The target is a phasin domain-containing protein from Hyphomicrobiales bacteria. Its site is a helical surface that mixes aliphatic and aromatic side chains with polar ones, especially glutamine. The binder is a 92-residue minibinder that presents two helices to this surface.

Target sequence: MSTEDKVEAAPDLQQQQLDALNQANKQQLEALSQQRELAMESAKYWDTMAKQAAAGLPEGQAAALPPRVSSTVLTEAHFTYLESVLKAQVDFIRTLVTSGDK

Starting binder sequence: SKKELIKQLKQRIKEQEINIRFLRGINKLYREYIKFLKAQKKKAKKDKKERKELKKKIEKVKKRIRELKEFIKQTEAKKEFFKSLLKKVEDS

Computed backbone of the complex, before any changes:
């Protein structure tokens, strides 16, 4: 009867959901580098195709095109943003778990 | 504070919406890259080594698409979780 060190209430269902969410965030961070490598490779292909399409235009029309931001640059920036968002969510969820304990 | 928690939850929801849009864009990039790789494989009819390497790349891209779809589903679930939590906080 009194040999149990403490009566632990069943974990709050919301707390269990928060812990699972943070585990998923950490798993997504681990998977992110695998997506980044191939996405960057695909973006380089897209940039190559855009250059080839521009090269097929008459010289005057090609010069009239607006400057283009490379898909490689945009994709790298977006992966950097996604990484920062996932890390911030990990910290935010940890704050929610800690506040619930108080 | 309740107001700060509401602000944080709204920001998390917006982050999920932006992330979903980005991930769907990556899916489009992958689908176009497969078309390119299949065209390159067709051009390399007599080079067995190149065809084998291109086939491996195509399968890798297909695997990444499946993983990306799961990533999107998880992000959609996170969005719905934060929306549910926001409603509970606003109603309390």
């Amino acid at each position: 009867m009194s040999t149990e060190d403490k009566v632990e209430a069943a974990p709050d269902l919301q707390q269990q959901q928060l812990d699972a969410l943070n585990q998923a965030n950490k798993q997504q961070l681990e998977a992110l580098s695998q997506q980044r490598e191939l996405a960057m490779e695909s973006a380089k292909y897209w940039d190559t195709m855009a250059k080839q399409a521009a090269a097929g235009l008459p010289e005057g029309q090609a010069a009239a095109l607006p400057p283009r931001v490379s898909s490689t640059v945009l994709t790298e920036a977006h992966f950097t943003y996604l990484e920062s968002v996932l890390k911030a969510q990990v910290d935010f969820i940890r704050t929610l778990v800690t506040s619930g304990d108080k | 504070s309740k107001k700060e928690l509401i602000k944080q939850l709204k920001q998390r929801i917006k982050e999920q919406e932006i992330n979903i849009r980005f991930l769907r864009g990556i899916n489009k990039l992958y689908r176009e890259y497969i078309k390119f790789l299949k065209a390159q494989k067709k051009k390399a009819k007599k080079d067995k080594k190149e065809r084998k390497e291109l086939k491996k790349k195509i399968e890798k891209v297909k695997k990444r698409i499946r993983e990306l779809k799961e990533f999107i589903k998880q992000t959609e679930a996170k969005k719905e979780f934060f929306k549910s939590l926001l409603k509970k906080v606003e109603d309390s």

All structures and binding outcomes here come from computation, and none has been measured. Each design makes substitutions in the template, the best binder so far, and is compared with it.

What does Leu29His + Phe82Asp do to the starting binder?

Result: Predicted binding is much weaker, and the template stays. In the binder's first helix, Leu29 lies against target Ser42, Ala43 and Trp46, whereas histidine keeps only Trp46. In the second helix, Phe82 meets target Leu21, Phe92 and Ile93, whereas aspartate finds no stable partner. Both substitutions put polar groups on largely nonpolar patches, so either could be responsible.

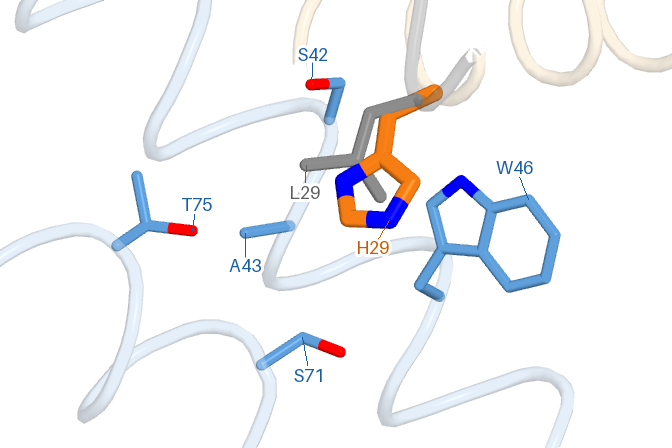
Leu29His near target Ser42, Ala43 and Trp46, with the old side chain gray, the new one orange and target residues blue. Each close-up shows one of several predicted models, with close polar atoms joined by dashes; only those that persist from model to model count as bonds in the text.

How does Phe36Glu + Arg64Phe fare?

Result: The pair is predicted to be harmful and is dropped. Glu36 still touches target Tyr45 and adds a hydrogen bond to it, but gives up ring-to-ring contact. Phe64 stays against target Gln35 and Leu38, yet lacks arginine's hydrogen bond to the Gln34 backbone. Either loss may matter.

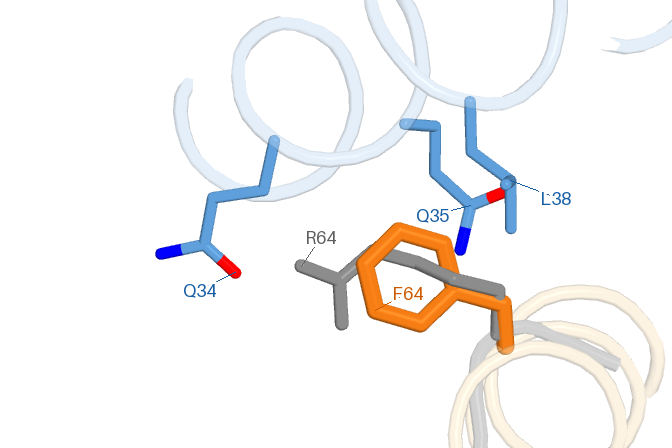
Arg64Phe beside target Gln34, Gln35 and Leu38.

What happens with Phe22Trp?

Result: Predicted binding is about the same, so Phe22 remains. Phenylalanine rests on target His78, Phe79 and Leu82, while tryptophan keeps His78 and exchanges the others for Tyr81. This aromatic patch seems to accommodate either ring.

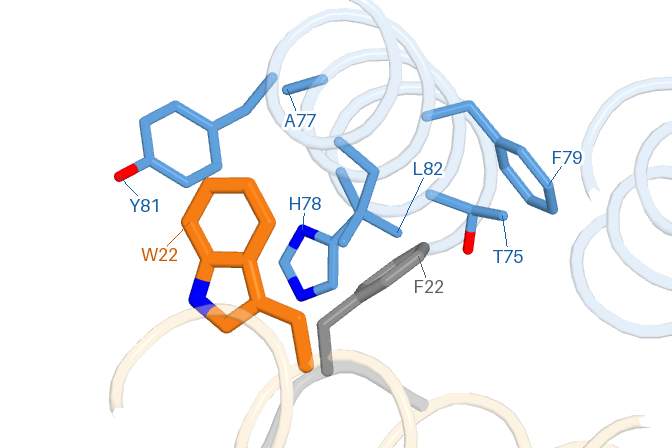
Phe22Trp among target His78, Phe79, Tyr81 and Leu82.

What is the effect of Glu15Lys?

Result: Predicted binding is stronger, and this design becomes the template. Both side chains lie against target Val85, presumably through their methylene groups, and lysine gains no salt bridge. Elsewhere, binder Thr75 gains a hydrogen bond to target Gln28 and binder Phe82 reaches Gln89, while other contacts fade, including the bond from binder Lys78 to Gln89. These shifts do not clearly explain the gain.

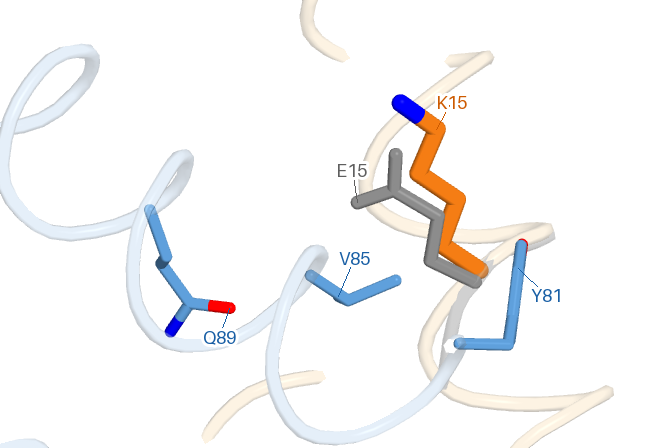
Glu15Lys near target Tyr81, Val85 and Gln89.

How does Gln16Lys + Phe81Ile compare with the template?

Result: Predicted binding is weaker, and neither substitution is kept. Binder Gln16 hydrogen-bonds to target Gln89, which lysine only grazes. Binder Phe81 spans target Gln17, Leu18 and Leu21, but the smaller isoleucine reaches just Leu21. The cost could come from the lost bond, the reduced coverage or both.

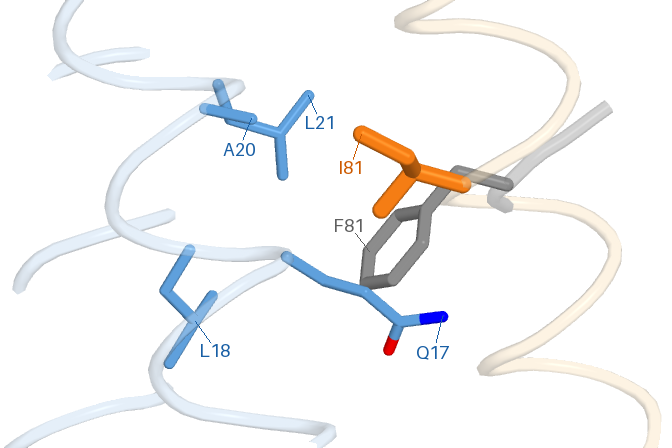
Phe81Ile beside target Gln17, Leu18 and Leu21.

What follows from Leu5Val?

Result: It is predicted to be harmless but offers no gain, so Leu5 stays. Near the start of the first helix, leucine only brushes target Phe92 and Leu96, and valine brushes Leu96 alone. Such a marginal contact probably leaves little to lose.

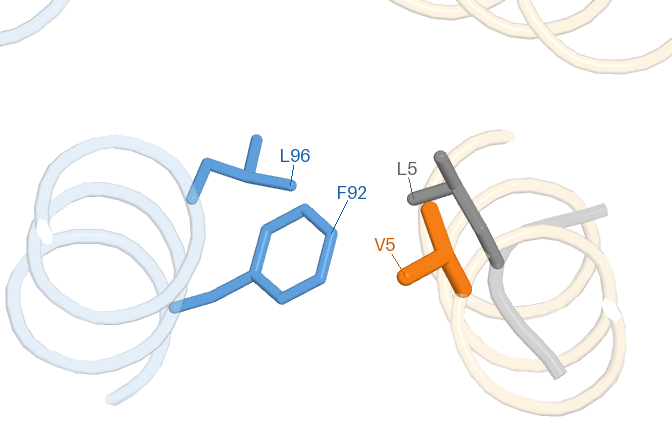
Leu5Val near target Phe92 and Leu96.

What does Arg12Gln + Leu23Gln do?

Result: Predicted binding is far weaker, leaving the template unchanged. Arg12 lies along target Ala88 and Phe92; glutamine keeps Phe92, loses Ala88 and hydrogen-bonds to Gln89. Gln23 presses on target Leu82, which leucine scarcely reached. Binder Phe22 also loses target Phe79, and binder Ile26 loses Ala39. An amide against a nonpolar patch may disturb the neighboring packing, though neither substitution is tested alone.

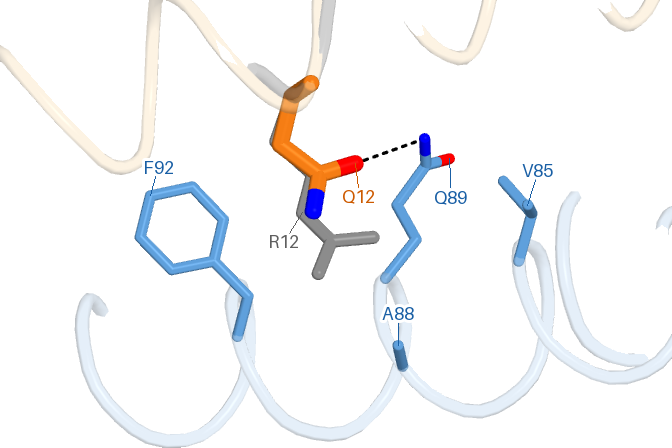
Arg12Gln near target Val85, Ala88, Gln89 and Phe92.

How does Gln16Arg + Ile26Phe turn out?

Result: The combination is predicted to be very harmful and is discarded. Arg16 preserves the hydrogen bond to target Gln89. Ile26 sits between target Ala39 and Phe79, whereas phenylalanine leaves Ala39 and spreads over Thr75, His78, Phe79 and Leu82. Its neighbor on the binder, Phe22, loses Phe79. Crowding by the ring is plausible, but the new charge at position 16 could contribute too.

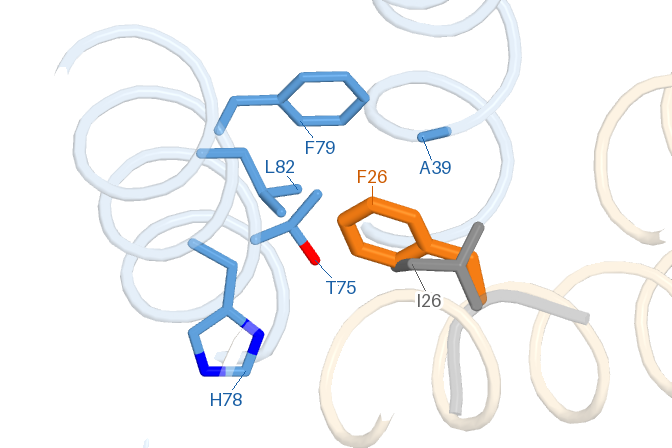
Ile26Phe among target Ala39, Thr75, His78, Phe79 and Leu82.

What comes of Gln74Ile?

Result: Predicted binding is essentially unchanged, and the template stands. Glutamine and isoleucine, on the binder's second helix, both rest against target Gln28. Gln74 makes no hydrogen bond to the target in this template, which may be why its amide is dispensable.

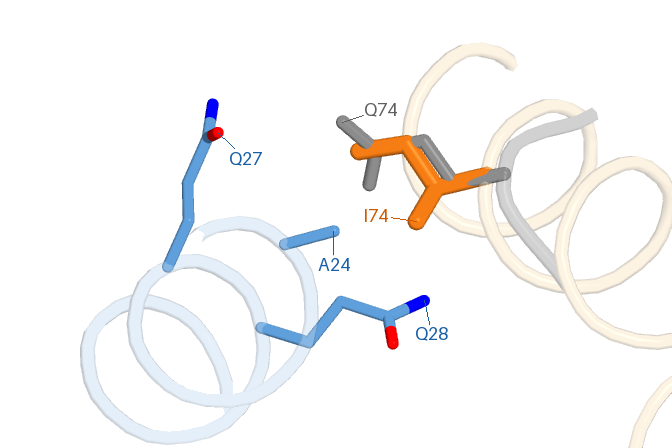
Gln74Ile near target Ala24, Gln27 and Gln28.

What is the outcome of Tyr30Lys + Gln74Thr?

Result: Predicted binding is weaker, so the pair is set aside. Binder Tyr30 hydrogen-bonds to both the side chain and backbone of target Gln35 while covering Leu38 and Ala39. Lysine retains these contacts except for the backbone bond. Thr74 touches target Gln28 as glutamine did. Losing tyrosine's rigid ring and backbone bond is the likelier cause, although this design cannot separate the two substitutions.

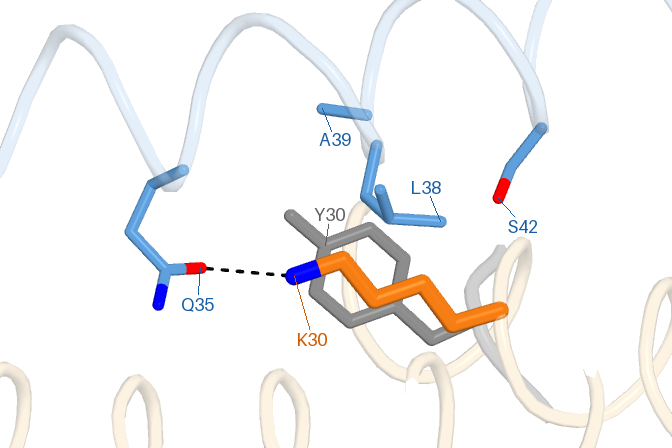
Tyr30Lys beside target Gln35, Leu38 and Ala39.

How does Ile26Met fare?

Result: Predicted binding is much weaker, and Ile26 is retained. Methionine touches the same target residues, Ala39 and Phe79, so its own partners do not explain the drop. Across the binder, Arg64 loses target Gln34, Leu68 loses Gln35, and Phe71 loses its backbone hydrogen bond to Gln28. Compact, branched isoleucine may seat the helices in a way that longer or bulkier side chains cannot.

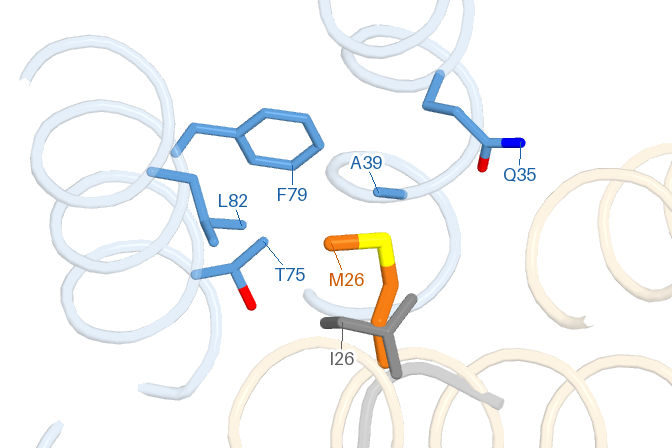
Ile26Met near target Gln35, Ala39, Phe79 and Leu82.

What happens with Leu68Phe?

Result: It is predicted to be very harmful and is not carried forward. Leucine, in the second helix, touches target Gln35, and phenylalanine adds Leu32. However, binder Phe22 loses target Phe79, binder Ile26 loses Ala39, and binder Tyr30 loses its bond to the Gln35 backbone. The ring seems to win a local contact by displacing the first helix.

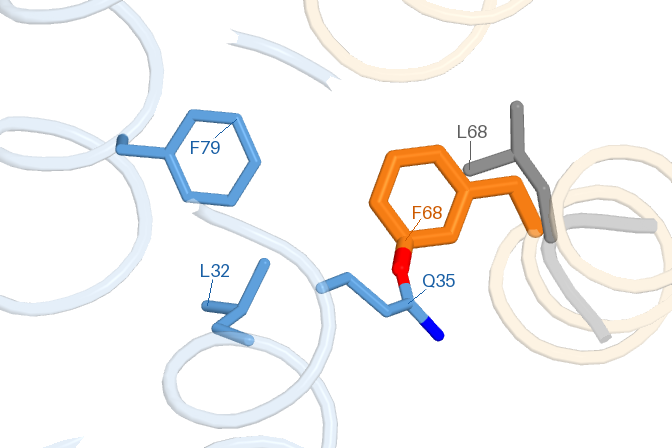
Leu68Phe beside target Leu32, Gln35 and Phe79.

What does Ser1Glu + Phe71Trp do?

Result: Predicted binding is weaker, and the template stays. Neither residue at the binder's first position holds a lasting target contact. Trp71 keeps phenylalanine's packing on target Gln28, Leu32 and Leu82 and adds Ala31 and Gln35, but the backbone hydrogen bond to Gln28 disappears. Binder Gln74 and Thr75 also lose Gln28, and binder Leu68 loses Gln35. The larger ring is the likelier culprit, perhaps because it pushes its neighbors away.

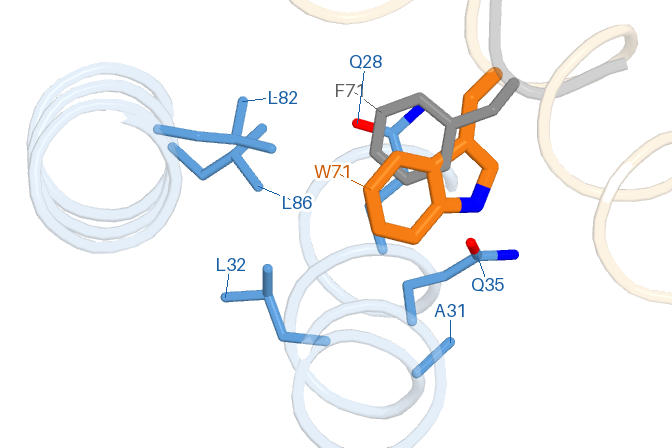
Phe71Trp among target Gln28, Ala31, Leu32, Gln35 and Leu82.

How does Lys78Leu + Lys88Leu compare?

Result: Predicted binding is far weaker, so both lysines remain. Binder Lys78 lays its chain against target Leu21 and hydrogen-bonds to Asn25 and Gln28. Leucine is shorter, cannot make these bonds and hardly reaches the surface. Binder position 88 has no consistent target contact either way, which points to Lys78 as the probable source of the loss.

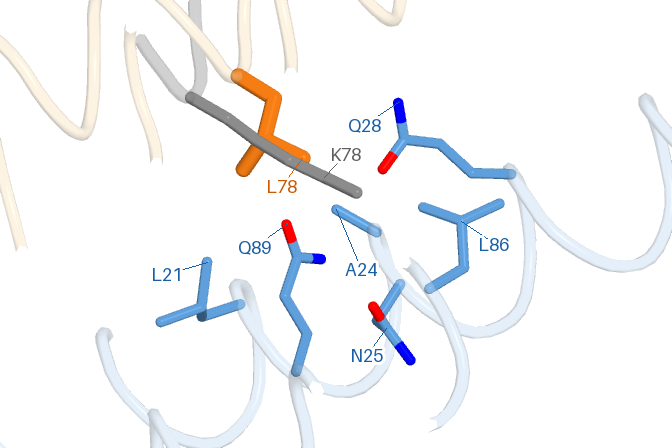
Lys78Leu near target Leu21, Asn25, Gln28 and Gln89.

What is the effect of Gln74Ser?

Result: It is predicted to be neutral and is not adopted. Glutamine leans on target Gln28, while the small serine merely skims Ala24 and Gln28. Together with the isoleucine result, this suggests that position 74 contributes little packing.

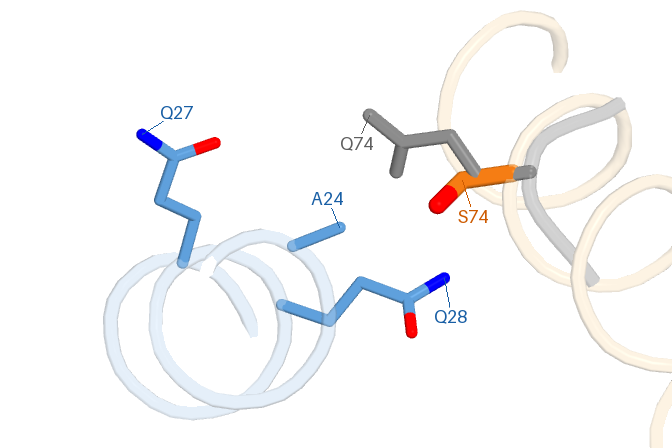
Gln74Ser near target Ala24, Gln27 and Gln28.

What follows from Gln16Asp + Gln74Thr?

Result: The pair is predicted to be helpful, and both substitutions enter the template. Asp16 keeps the hydrogen bond to target Gln89, and Thr74 keeps the contact with Gln28. Binder Lys78 regains its bond to Gln89, binder Leu5 settles on Phe92, and binder Asn19 reaches Tyr81. Aspartate may help organize the polar groups around Gln89, but neither substitution is isolated, so the credit belongs to the pair.

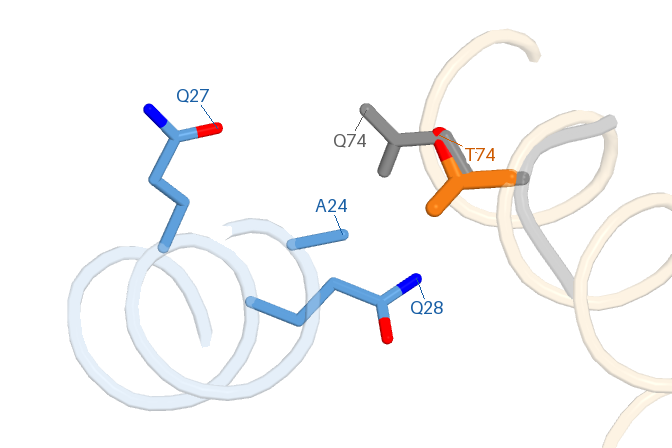
Gln74Thr near target Ala24, Gln27 and Gln28.

What happens with Lys15Glu?

Result: Predicted binding is about the same, and Lys15 stays. Either side chain lies against target Val85. The earlier advantage of lysine does not reappear alongside Asp16 and Thr74, so it may depend on the surrounding sequence and is weak evidence for a charge preference.

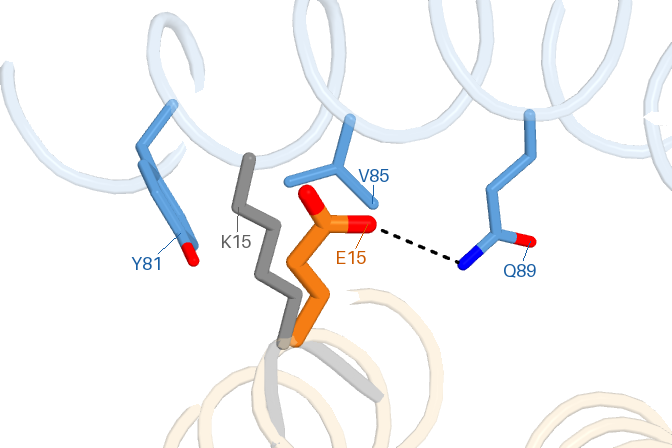
Lys15Glu near target Tyr81, Val85 and Gln89.

The best design overall carries Glu15Lys + Gln16Asp + Gln74Thr. Its predicted binding is much stronger than that of the starting binder, and its interface is modelled with confidence.

Final binder sequence: SKKELIKQLKQRIKKDEINIRFLRGINKLYREYIKFLKAQKKKAKKDKKERKELKKKIEKVKKRIRELKEFIKTTEAKKEFFKSLLKKVEDS

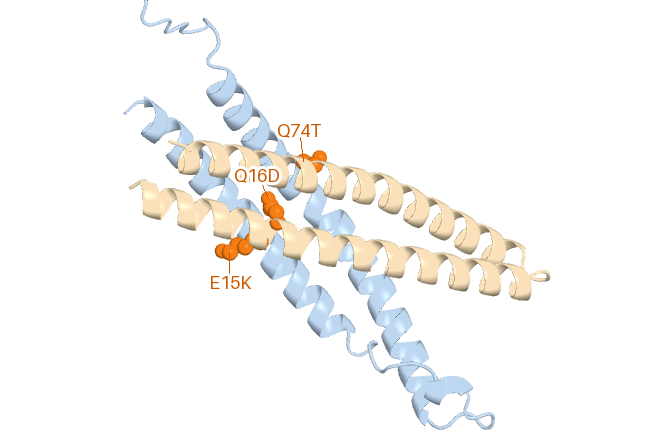
The final complex, with the target pale blue, the binder pale orange and side chains that differ from the start as orange spheres.

For this target, the predictions favor closely fitted nonpolar side chains in the center of the interface. The clearest cases are binder Ile26, between target Ala39 and Phe79, and binder Leu68, against Gln35, where single substitutions are very costly. Binder position 22 accepts phenylalanine or tryptophan beside target His78. Evidence from paired substitutions also favors keeping binder Leu29 on target Trp46, Phe36 on Tyr45, Phe71 on Leu32 and Leu82, Phe81 on Leu18 and Leu21, and Phe82 on Leu21 and Phe92.

Around this core, the predictions favor side chains that combine packing with hydrogen bonding, again judging from paired substitutions. Binder Tyr30 serves target Gln35, and binder Lys78 reaches Asn25, Gln28 and Gln89. The long binder side chains Arg12 and Arg64 lie along target Phe92 and Leu38, respectively. Asp16, facing target Gln89, is favored together with Thr74, while binder positions 5, 15 and 74 allow some variety.

The changes to avoid are longer or bulkier side chains at binder positions 26 and 68, and probably tryptophan at 71, polar groups on the nonpolar patches, and loss of the lysine at 78. In these models, a side chain that touches more of the target is often no improvement when its neighbors lose their own contacts.